A binder for this site on the archaeal signal recognition particle 19 kDa protein must cover exposed hydrocarbon without stranding the polar groups around it. Two helices and neighbouring loops place leucine, phenylalanine and methionine side chains close to lysines, glutamates and free backbone groups. The binder is a 125-residue nanobody. Every structure and binding outcome here is a prediction, and nothing has been measured.

Target sequence: MSDKRVVIWPTYLDKRASRKEGRRVPRRLSVKSPKLDEIRKALEKLGFEPEIESDKAYPRRWWEGGGRITVQNVNSKGELLRAVAMKIKEMRSQ

Starting nanobody: QVQLVESGGGVVQPGRSLRLSCAASGSISSIEIMGWYRQAPGKQRELVASILVDFGVTNYADSVKGRFTISRDNSKNTMYLQMNSLKPEDTAVYYCYAEEGVSAFSPSPEPKTYWGQGTQVTVSS

Backbone model:
């Protein structure tokens, strides 16, 4: 039950993607072409234990491949995605 | 500089509840993560619960899920840990912690972490 992990696809955070293409974060908070490793690092900096699943592809963008990440279940997936997006922006502004 | 002061520890019987408080003061605007660790004698310090200050996202150790609730009162800069259905295995020193965010002005590989002095929780009949 509470051991269900949350799945995070890069398209969820991608400024280039429409909501129909899978974006789940407002465009102004999203990042352009988020990389799997960036998402992993952001989650680690936020105190989570992410796992990468490199062999998965997002159905509506299968040709891009690139894997996905799982992380501990949380009280709000939407707020987690926003936190990750903003952390990536902070990481990139270095 | 951030100072953290815990309170609310004590001795209780199994099945009872306690609420821990952590008051934060100082330069707290840069804090992104707050939470609780605990350490039982002879064991490693372990994460109990954390909360992302700006987003309200919580994370719990599996051993406390459903029994413990972390929360914050933004107006008082105080974090709480509500501990219900306490078990002898919950006996430990509980530490409040806070972690600064990594900003564009601080490219350090490790964020600054602050710890309280700890408060003892003992669950015993």
């Amino acid at each position: 039950m509470s051991d269900k992990r949350v799945v995070i696809w890069p398209t969820y955070l991608d400024k280039r993607a429409s909501r129909k293409e899978g974006r789940r974060v407002p465009r102004r908070l999203s990042v352009k072409s988020p990389k799997l490793d960036e998402i992993r690092k952001a989650l680690e900096k936020l105190g989570f234990e992410p796992e990468i699943e490199s062999d998965k592809a997002y159905p509506r963008r299968w040709w891009e491949g690139g894997g996905r990440i799982t992380v501990q279940n949380v009280n709000s997936k939407g707020e987690l995605l926003r936190a990750v997006a903003m952390k990536i922006k902070e990481m990139r502004s270095q | 500089q951030v100072q953290l002061v815990e309170s609310g520890g004590g001795v209780v019987q199994p099945g009872r509840s306690l609420r821990l408080s952590c008051a934060a003061s100082g330069s707290i605007s840069s804090i992104e993560i707050m939470g609780w660790y605990r350490q039982a004698p002879g064991k490693q310090r372990e994460l109990v619960a954390s909360i992302l200050v700006d987003f309200g996202v919580t994370n719990y150790a599996d051993s406390v899920k459903g029994r413990f609730t972390i929360s914050r009162d933004n107006s008082k800069n105080t974090m709480y840990l509500q501990m219900n259905s306490l078990k002898p295995e919950d006996t430990a020193v509980y530490y409040c912690y806070a972690e600064e965010g990594v900003s564009a002005f601080s490219p350090s590989p490790e964020p600054k972490t602050y710890w309280g002095q700890g408060t003892q929780v003992t669950v015993s009949s």

Residues are numbered sequentially along each chain, without an antibody scheme. Each round mutates the reference, the best nanobody so far, which changes only when a variant improves on it.

## Round 1

The mutations are p.Ser30Asn in CDR1 and p.Pro107Arg in CDR3. Ser30 has no stable partner, and Pro107 grazes target Gln94. The predicted affinity conferred by the pair exceeds that of the reference, and both are carried forward. Neither new side chain holds a steady contact, so the interface does not explain the gain.

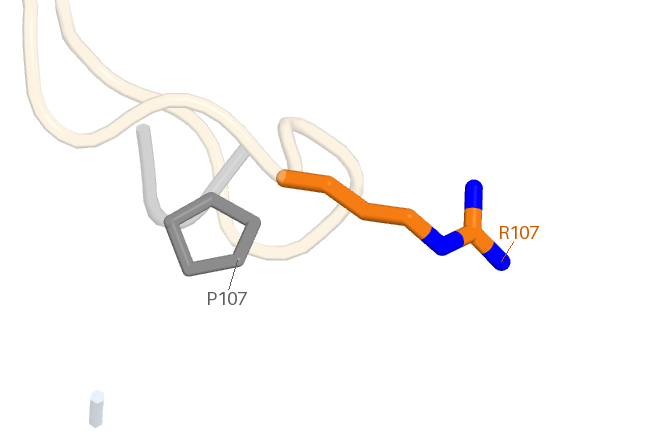
Close-up of p.Pro107Arg with the old binder laid onto the new pose, the old side chain gray and the new orange; target residues, otherwise blue, are too distant to appear. These views use one predicted model apiece and draw its polar contacts as dashes; some don't hold up in repeat predictions, and the text doesn't count them.

## Round 2

In CDR1, p.Ile33Asn replaces a side chain resting on target Leu46. When introduced into this binder, it severely impairs predicted binding. Asn33 hydrogen-bonds to the Leu46 backbone, but binder Asn59 loses its bond to target Gly47. The new polar contact probably cannot repay that loss and the missing hydrophobic cover.

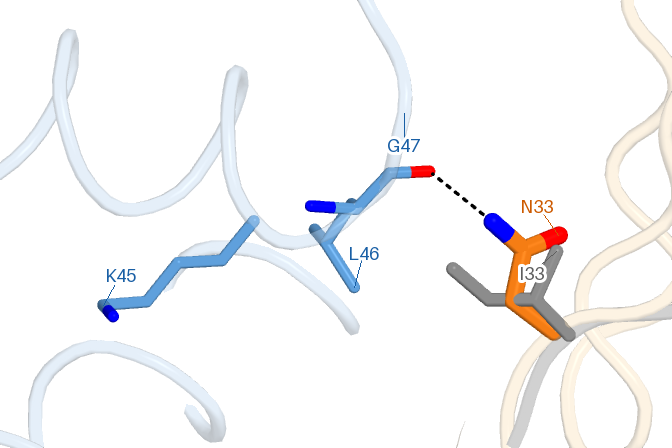
p.Ile33Asn with target Lys45, Leu46 and Gly47.

## Round 3

Two CDR2 mutations are combined, p.Leu52Trp and p.Phe55Ile. Leu52 also touches target Leu46, while Phe55 lies against target Arg82, Ala83 and Met86. Summary for the pair: a large predicted setback. No reliable complex emerges. The indole may crowd the interface, or isoleucine may cover too little of the helix.

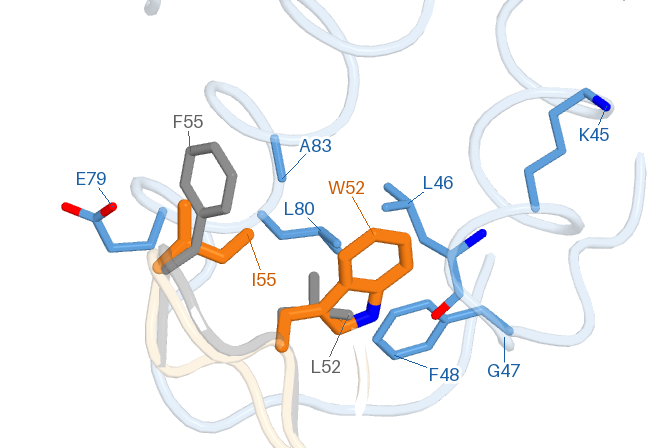
p.Leu52Trp and p.Phe55Ile laid onto the earlier pose, with target Leu46, Phe48 and Ala83.

## Round 4

Here p.Leu52Ile accompanies p.Gly56Ser. Leu52 contacts target Leu46, and the Gly56 backbone hydrogen-bonds to target Asn75. The computed affinity of this variant trails that of the reference. Ile52 reaches both Leu46 and Phe48, and Ser56 keeps the backbone bond, so the contacts offer no explanation. Branching at 52 or reduced flexibility at 56 could strain the loop.

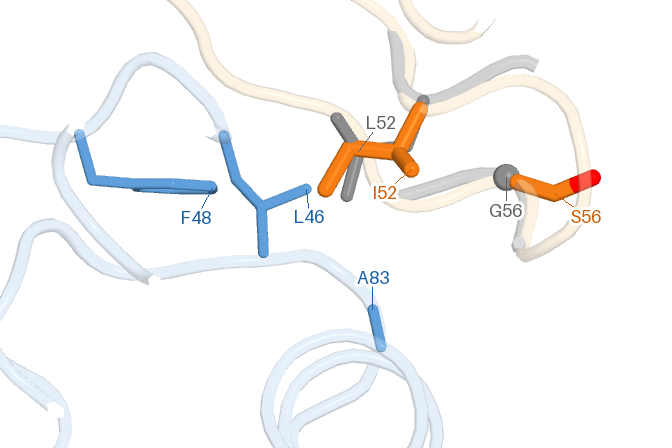
p.Leu52Ile and p.Gly56Ser with target Leu46, Phe48 and Ala83.

## Round 5

The mutation p.Phe55Tyr adds a hydroxyl to the ring that covers target Arg82, Ala83 and Met86. In this binder, it sharply impairs predicted binding. The variant has no dependable placement on the target. Accommodating the hydroxyl may carry a cost that this interface cannot absorb.

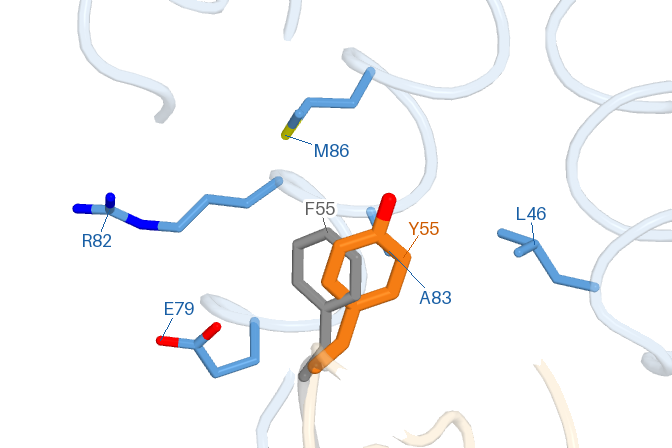
p.Phe55Tyr laid onto the earlier pose, with target Glu79, Arg82, Ala83 and Met86.

## Round 6

With p.Leu52Phe and p.Phe55Asn, the side chains facing target Leu46 and the Arg82–Met86 stretch change together. Summary for these mutations: a major predicted setback. The binding geometry is uncertain. Either added bulk at 52 or loss of the nonpolar ring at 55 could be responsible.

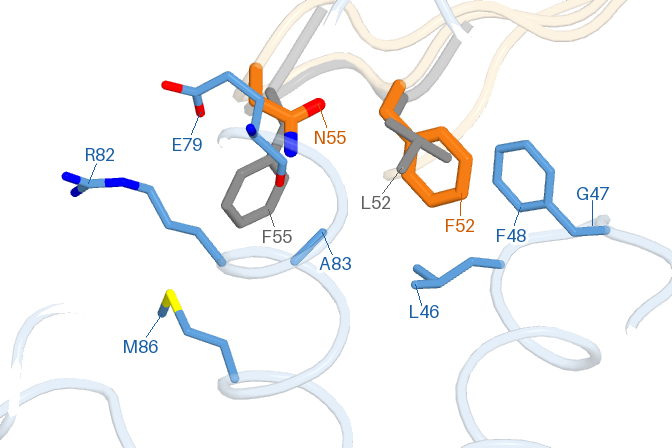
p.Leu52Phe and p.Phe55Asn laid onto the earlier pose, with target Leu46, Phe48, Arg82 and Met86.

## Round 7

This round pairs p.Gly56Tyr with p.Asn59Tyr in CDR2. Gly56 bonds to target Asn75, while Asn59 hydrogen-bonds to the target Gly47 backbone and leans on Phe48. The expected affinity falls far below that of the reference. Tyr56 retains the backbone bond, but Tyr59 trades both of its contacts for one with target Gln72. That exchange is a plausible cause, although losing glycine may also contribute.

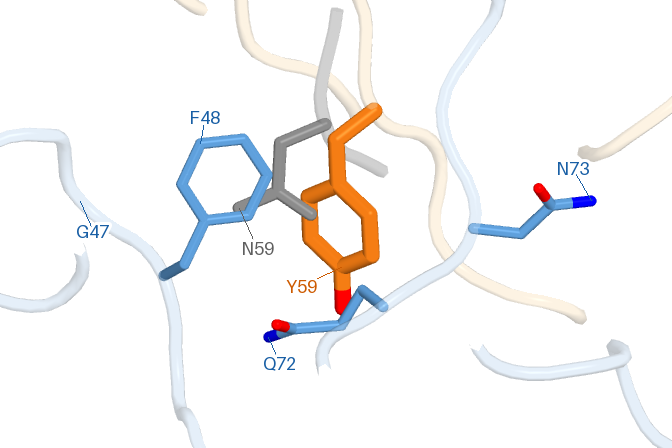
p.Asn59Tyr with target Gly47, Phe48, Gln72 and Asn73.

## Round 8

The CDR1 mutation p.Glu32Tyr is combined with p.Phe55Tyr. Glu32 forms a salt bridge with target Lys87 and sits near the like-charged Glu90; Phe55 covers target Arg82, Ala83 and Met86. Together they greatly weaken modelled binding, and no trustworthy pose is found. Tyr55 alone does the same on this reference, so the value of the salt bridge remains unresolved.

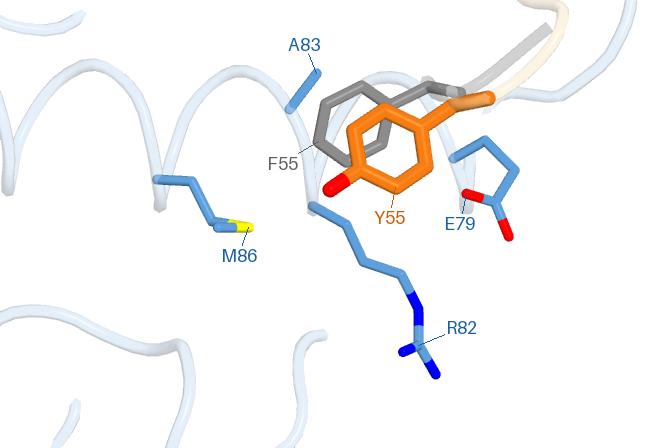
p.Phe55Tyr laid onto the earlier pose, with target Glu79, Arg82, Ala83 and Met86.

## Round 9

In CDR3, p.Glu99Gln and p.Val102Glu replace residues that only brush target Lys45 and Gln94, respectively. Summary for the pair: a predicted improvement, and both enter the reference. Gln99 stays marginal, whereas Glu102 forms a salt bridge with Lys45 and rests on Gln94, despite approaching target Glu90. The ion pair may help, as may removal of the charge at 99.

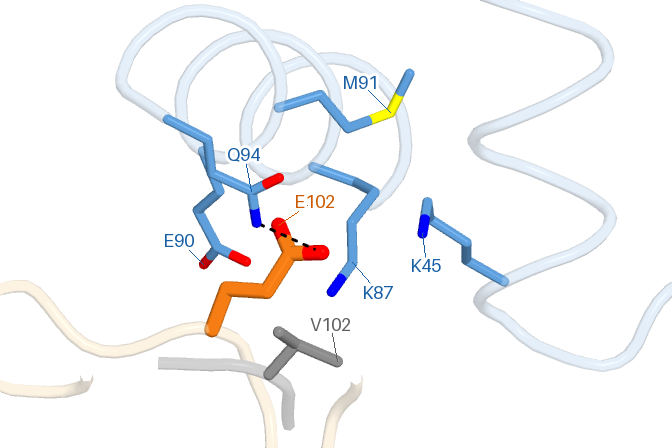
p.Val102Glu with target Lys45, Lys87, Glu90 and Gln94.

## Round 10

The CDR2 mutation p.Val57Phe enlarges a side chain nestled against target Val74, Glu79 and Leu80. Its predicted affinity trails that of the reference by a wide margin. No credible complex results, which suggests that the space fits valine but cannot take a ring.

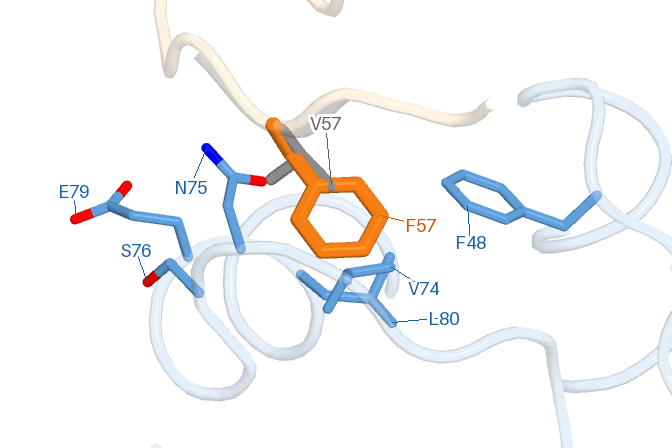
p.Val57Phe laid onto the earlier pose, with target Val74, Asn75, Glu79 and Leu80.

## Round 11

The mutation p.Phe55Tyr is now made in the reference containing Gln99 and Glu102, where Phe55 still touches target Arg82, Ala83 and Met86. It has essentially no effect on predicted binding and is not retained. Tyr55 keeps Arg82 and Ala83 but loses Met86, and binder Glu102 is no longer near target Glu90. The contrast with round 5 suggests that the altered CDR3 helps the complex tolerate the hydroxyl.

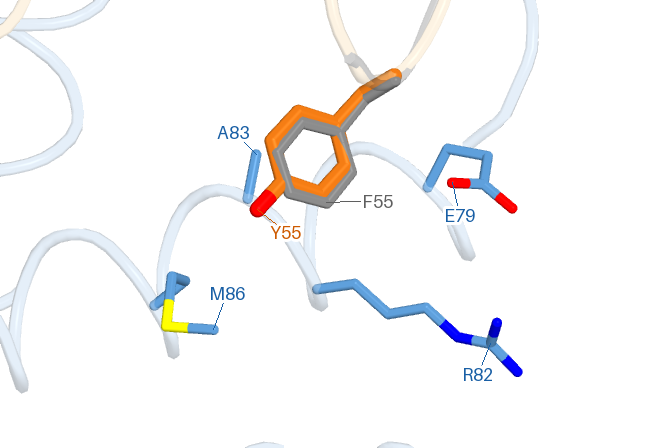
p.Phe55Tyr with target Glu79, Arg82, Ala83 and Met86.

## Round 12

Here p.Leu52Tyr changes the contact with target Leu46, and p.Asn59Met changes the residue engaging target Gly47 and Phe48. Summary for the combination: a large predicted setback, without a convincing pose. Methionine offers no side-chain hydrogen-bond donor, and tyrosine may be too bulky. Every aromatic tried at 52 fares badly, though always alongside another mutation.

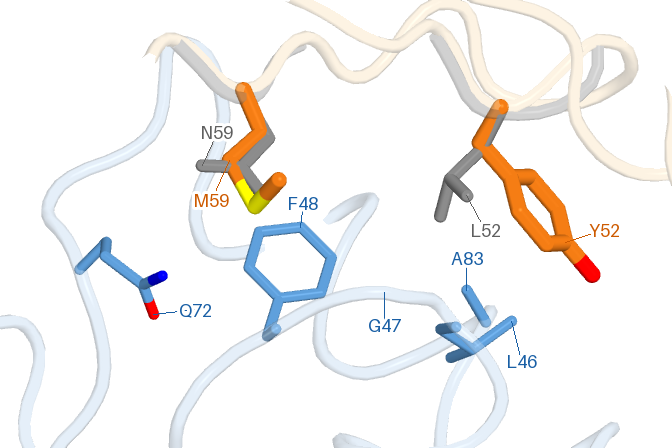
p.Leu52Tyr and p.Asn59Met laid onto the earlier pose, with target Leu46, Gly47, Phe48 and Gln72.

## Round 13

The mutations are p.Phe55Arg and p.Thr58Gln. Phe55 covers target Arg82, Ala83 and Met86, and Thr58 hydrogen-bonds to target Asn75 through both backbone and side chain. The computed affinity is lower than that of the reference. Arg55 gains a salt bridge with target Glu79, but leaves Met86 and brings its charge near Arg82. Gln58 touches Asn75 with only the backbone bond intact, and binder Asn59 loses its bond to Gly47. These costs probably outweigh the new ion pair.

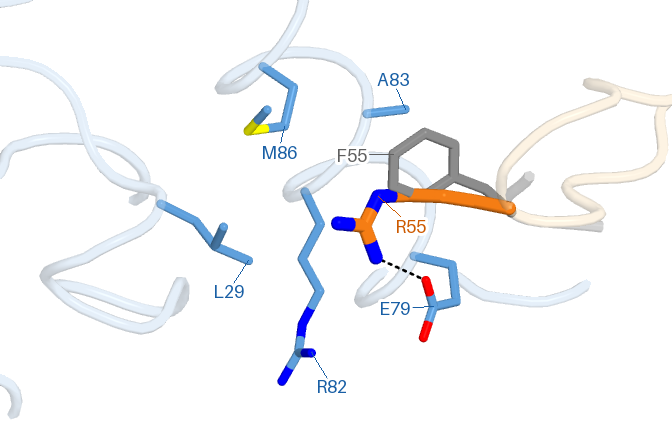
p.Phe55Arg with target Glu79, Arg82, Ala83 and Met86.

## Round 14

This round joins p.Asn59Arg with p.Gly101Pro in CDR3. Asn59 engages target Gly47 and Phe48, while Gly101 skims target Lys87. The pair leaves predicted binding about unchanged and is not adopted. Arg59 preserves both contacts and adds target Gln72, Pro101 remains peripheral, and binder Glu102 is no longer near target Glu90. Unlike tyrosine, arginine keeps the Gly47 hydrogen bond, which may explain why it is tolerated.

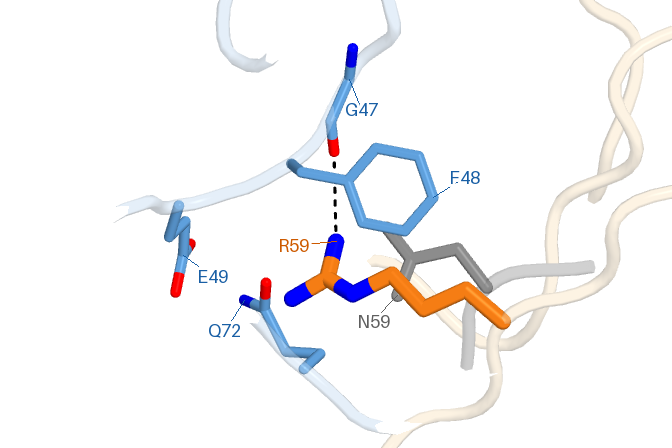
p.Asn59Arg with target Gly47, Phe48, Glu49 and Gln72.

## Round 15

The mutation p.Glu102Gln neutralizes a side chain that pairs with target Lys45, touches Gln94 and lies near Glu90. Summary for this mutation: a neutral change in predicted binding, so Glu102 stays. Gln102 makes only glancing contact with Lys45, Lys87 and Glu90. Lost attraction and relieved repulsion may cancel, which cautions against crediting the salt bridge alone for round 9.

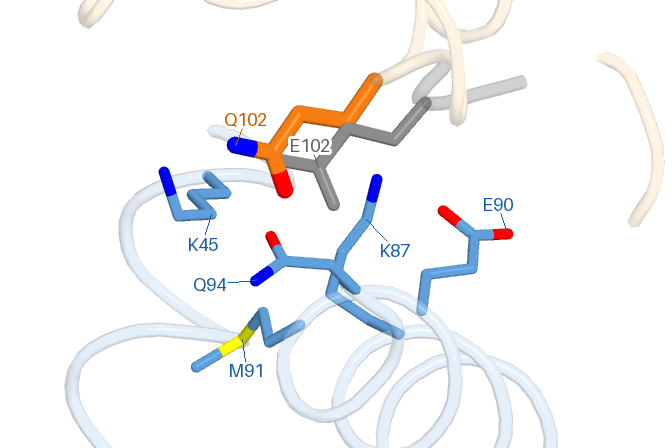
p.Glu102Gln with target Lys45, Lys87, Glu90 and Gln94.

## Round 16

With p.Gly101Arg, a long basic side chain replaces the glycine that grazes target Lys87. The predicted affinity it confers exceeds that of the reference, and it is kept. Arg101 lies against target Glu90 and forms a salt bridge with it, while binder Glu102 is no longer close to that carboxylate. These changes appear to outweigh the nearness of Arg101 to the positive Lys87.

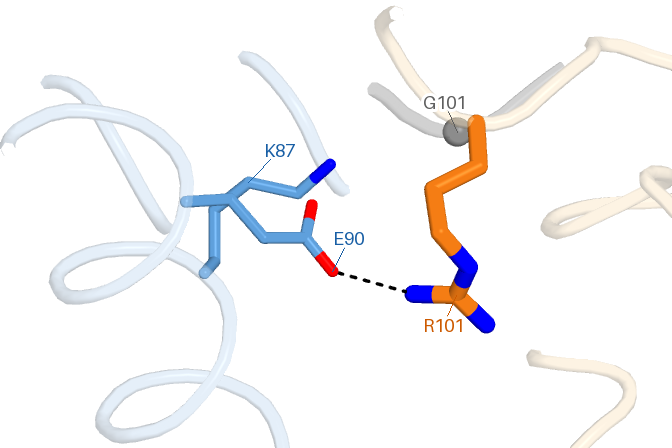
p.Gly101Arg with target Lys87 and Glu90.

## The resulting design

The best design carries p.Ser30Asn, p.Glu99Gln, p.Gly101Arg, p.Val102Glu and p.Pro107Arg. It is predicted to bind far better than the starting nanobody, with a confidently modelled interface.

Final sequence: QVQLVESGGGVVQPGRSLRLSCAASGSISNIEIMGWYRQAPGKQRELVASILVDFGVTNYADSVKGRFTISRDNSKNTMYLQMNSLKPEDTAVYYCYAQERESAFSRSPEPKTYWGQGTQVTVSS

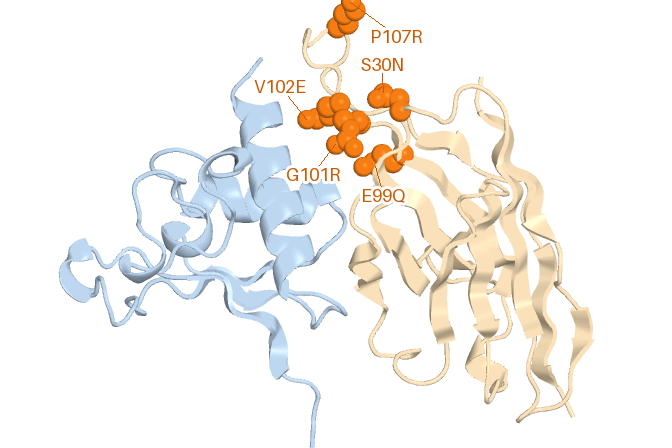
The final complex, with the target pale blue, the binder pale orange and the side chains that differ from the start as orange spheres.

## What the target asks of a binder

The predictions favor a closely fitted nonpolar core: binder Ile33 and Leu52 over target Leu46, Phe55 across Arg82, Ala83 and Met86, and a small Val57 against Val74 and Leu80. Beside it, they favor hydrogen bonds from binder Gly56 and Thr58 to target Asn75, and a donor at 59, asparagine or possibly arginine, for the Gly47 backbone.

At the charged edge, the clearest predicted gain comes from binder Arg101 opposite target Glu90. Binder Glu102 pairs with target Lys45, although glutamine serves about equally, and Glu32 pairs with Lys87, although it is never changed alone.

The predictions argue against a polar residue at 33 or a ring at 57. Less certainly, because the mutations come in pairs, they disfavor aromatics at 52, nonaromatic residues at 55 and replacing Gly56. Tyrosine at 55 is at best neutral.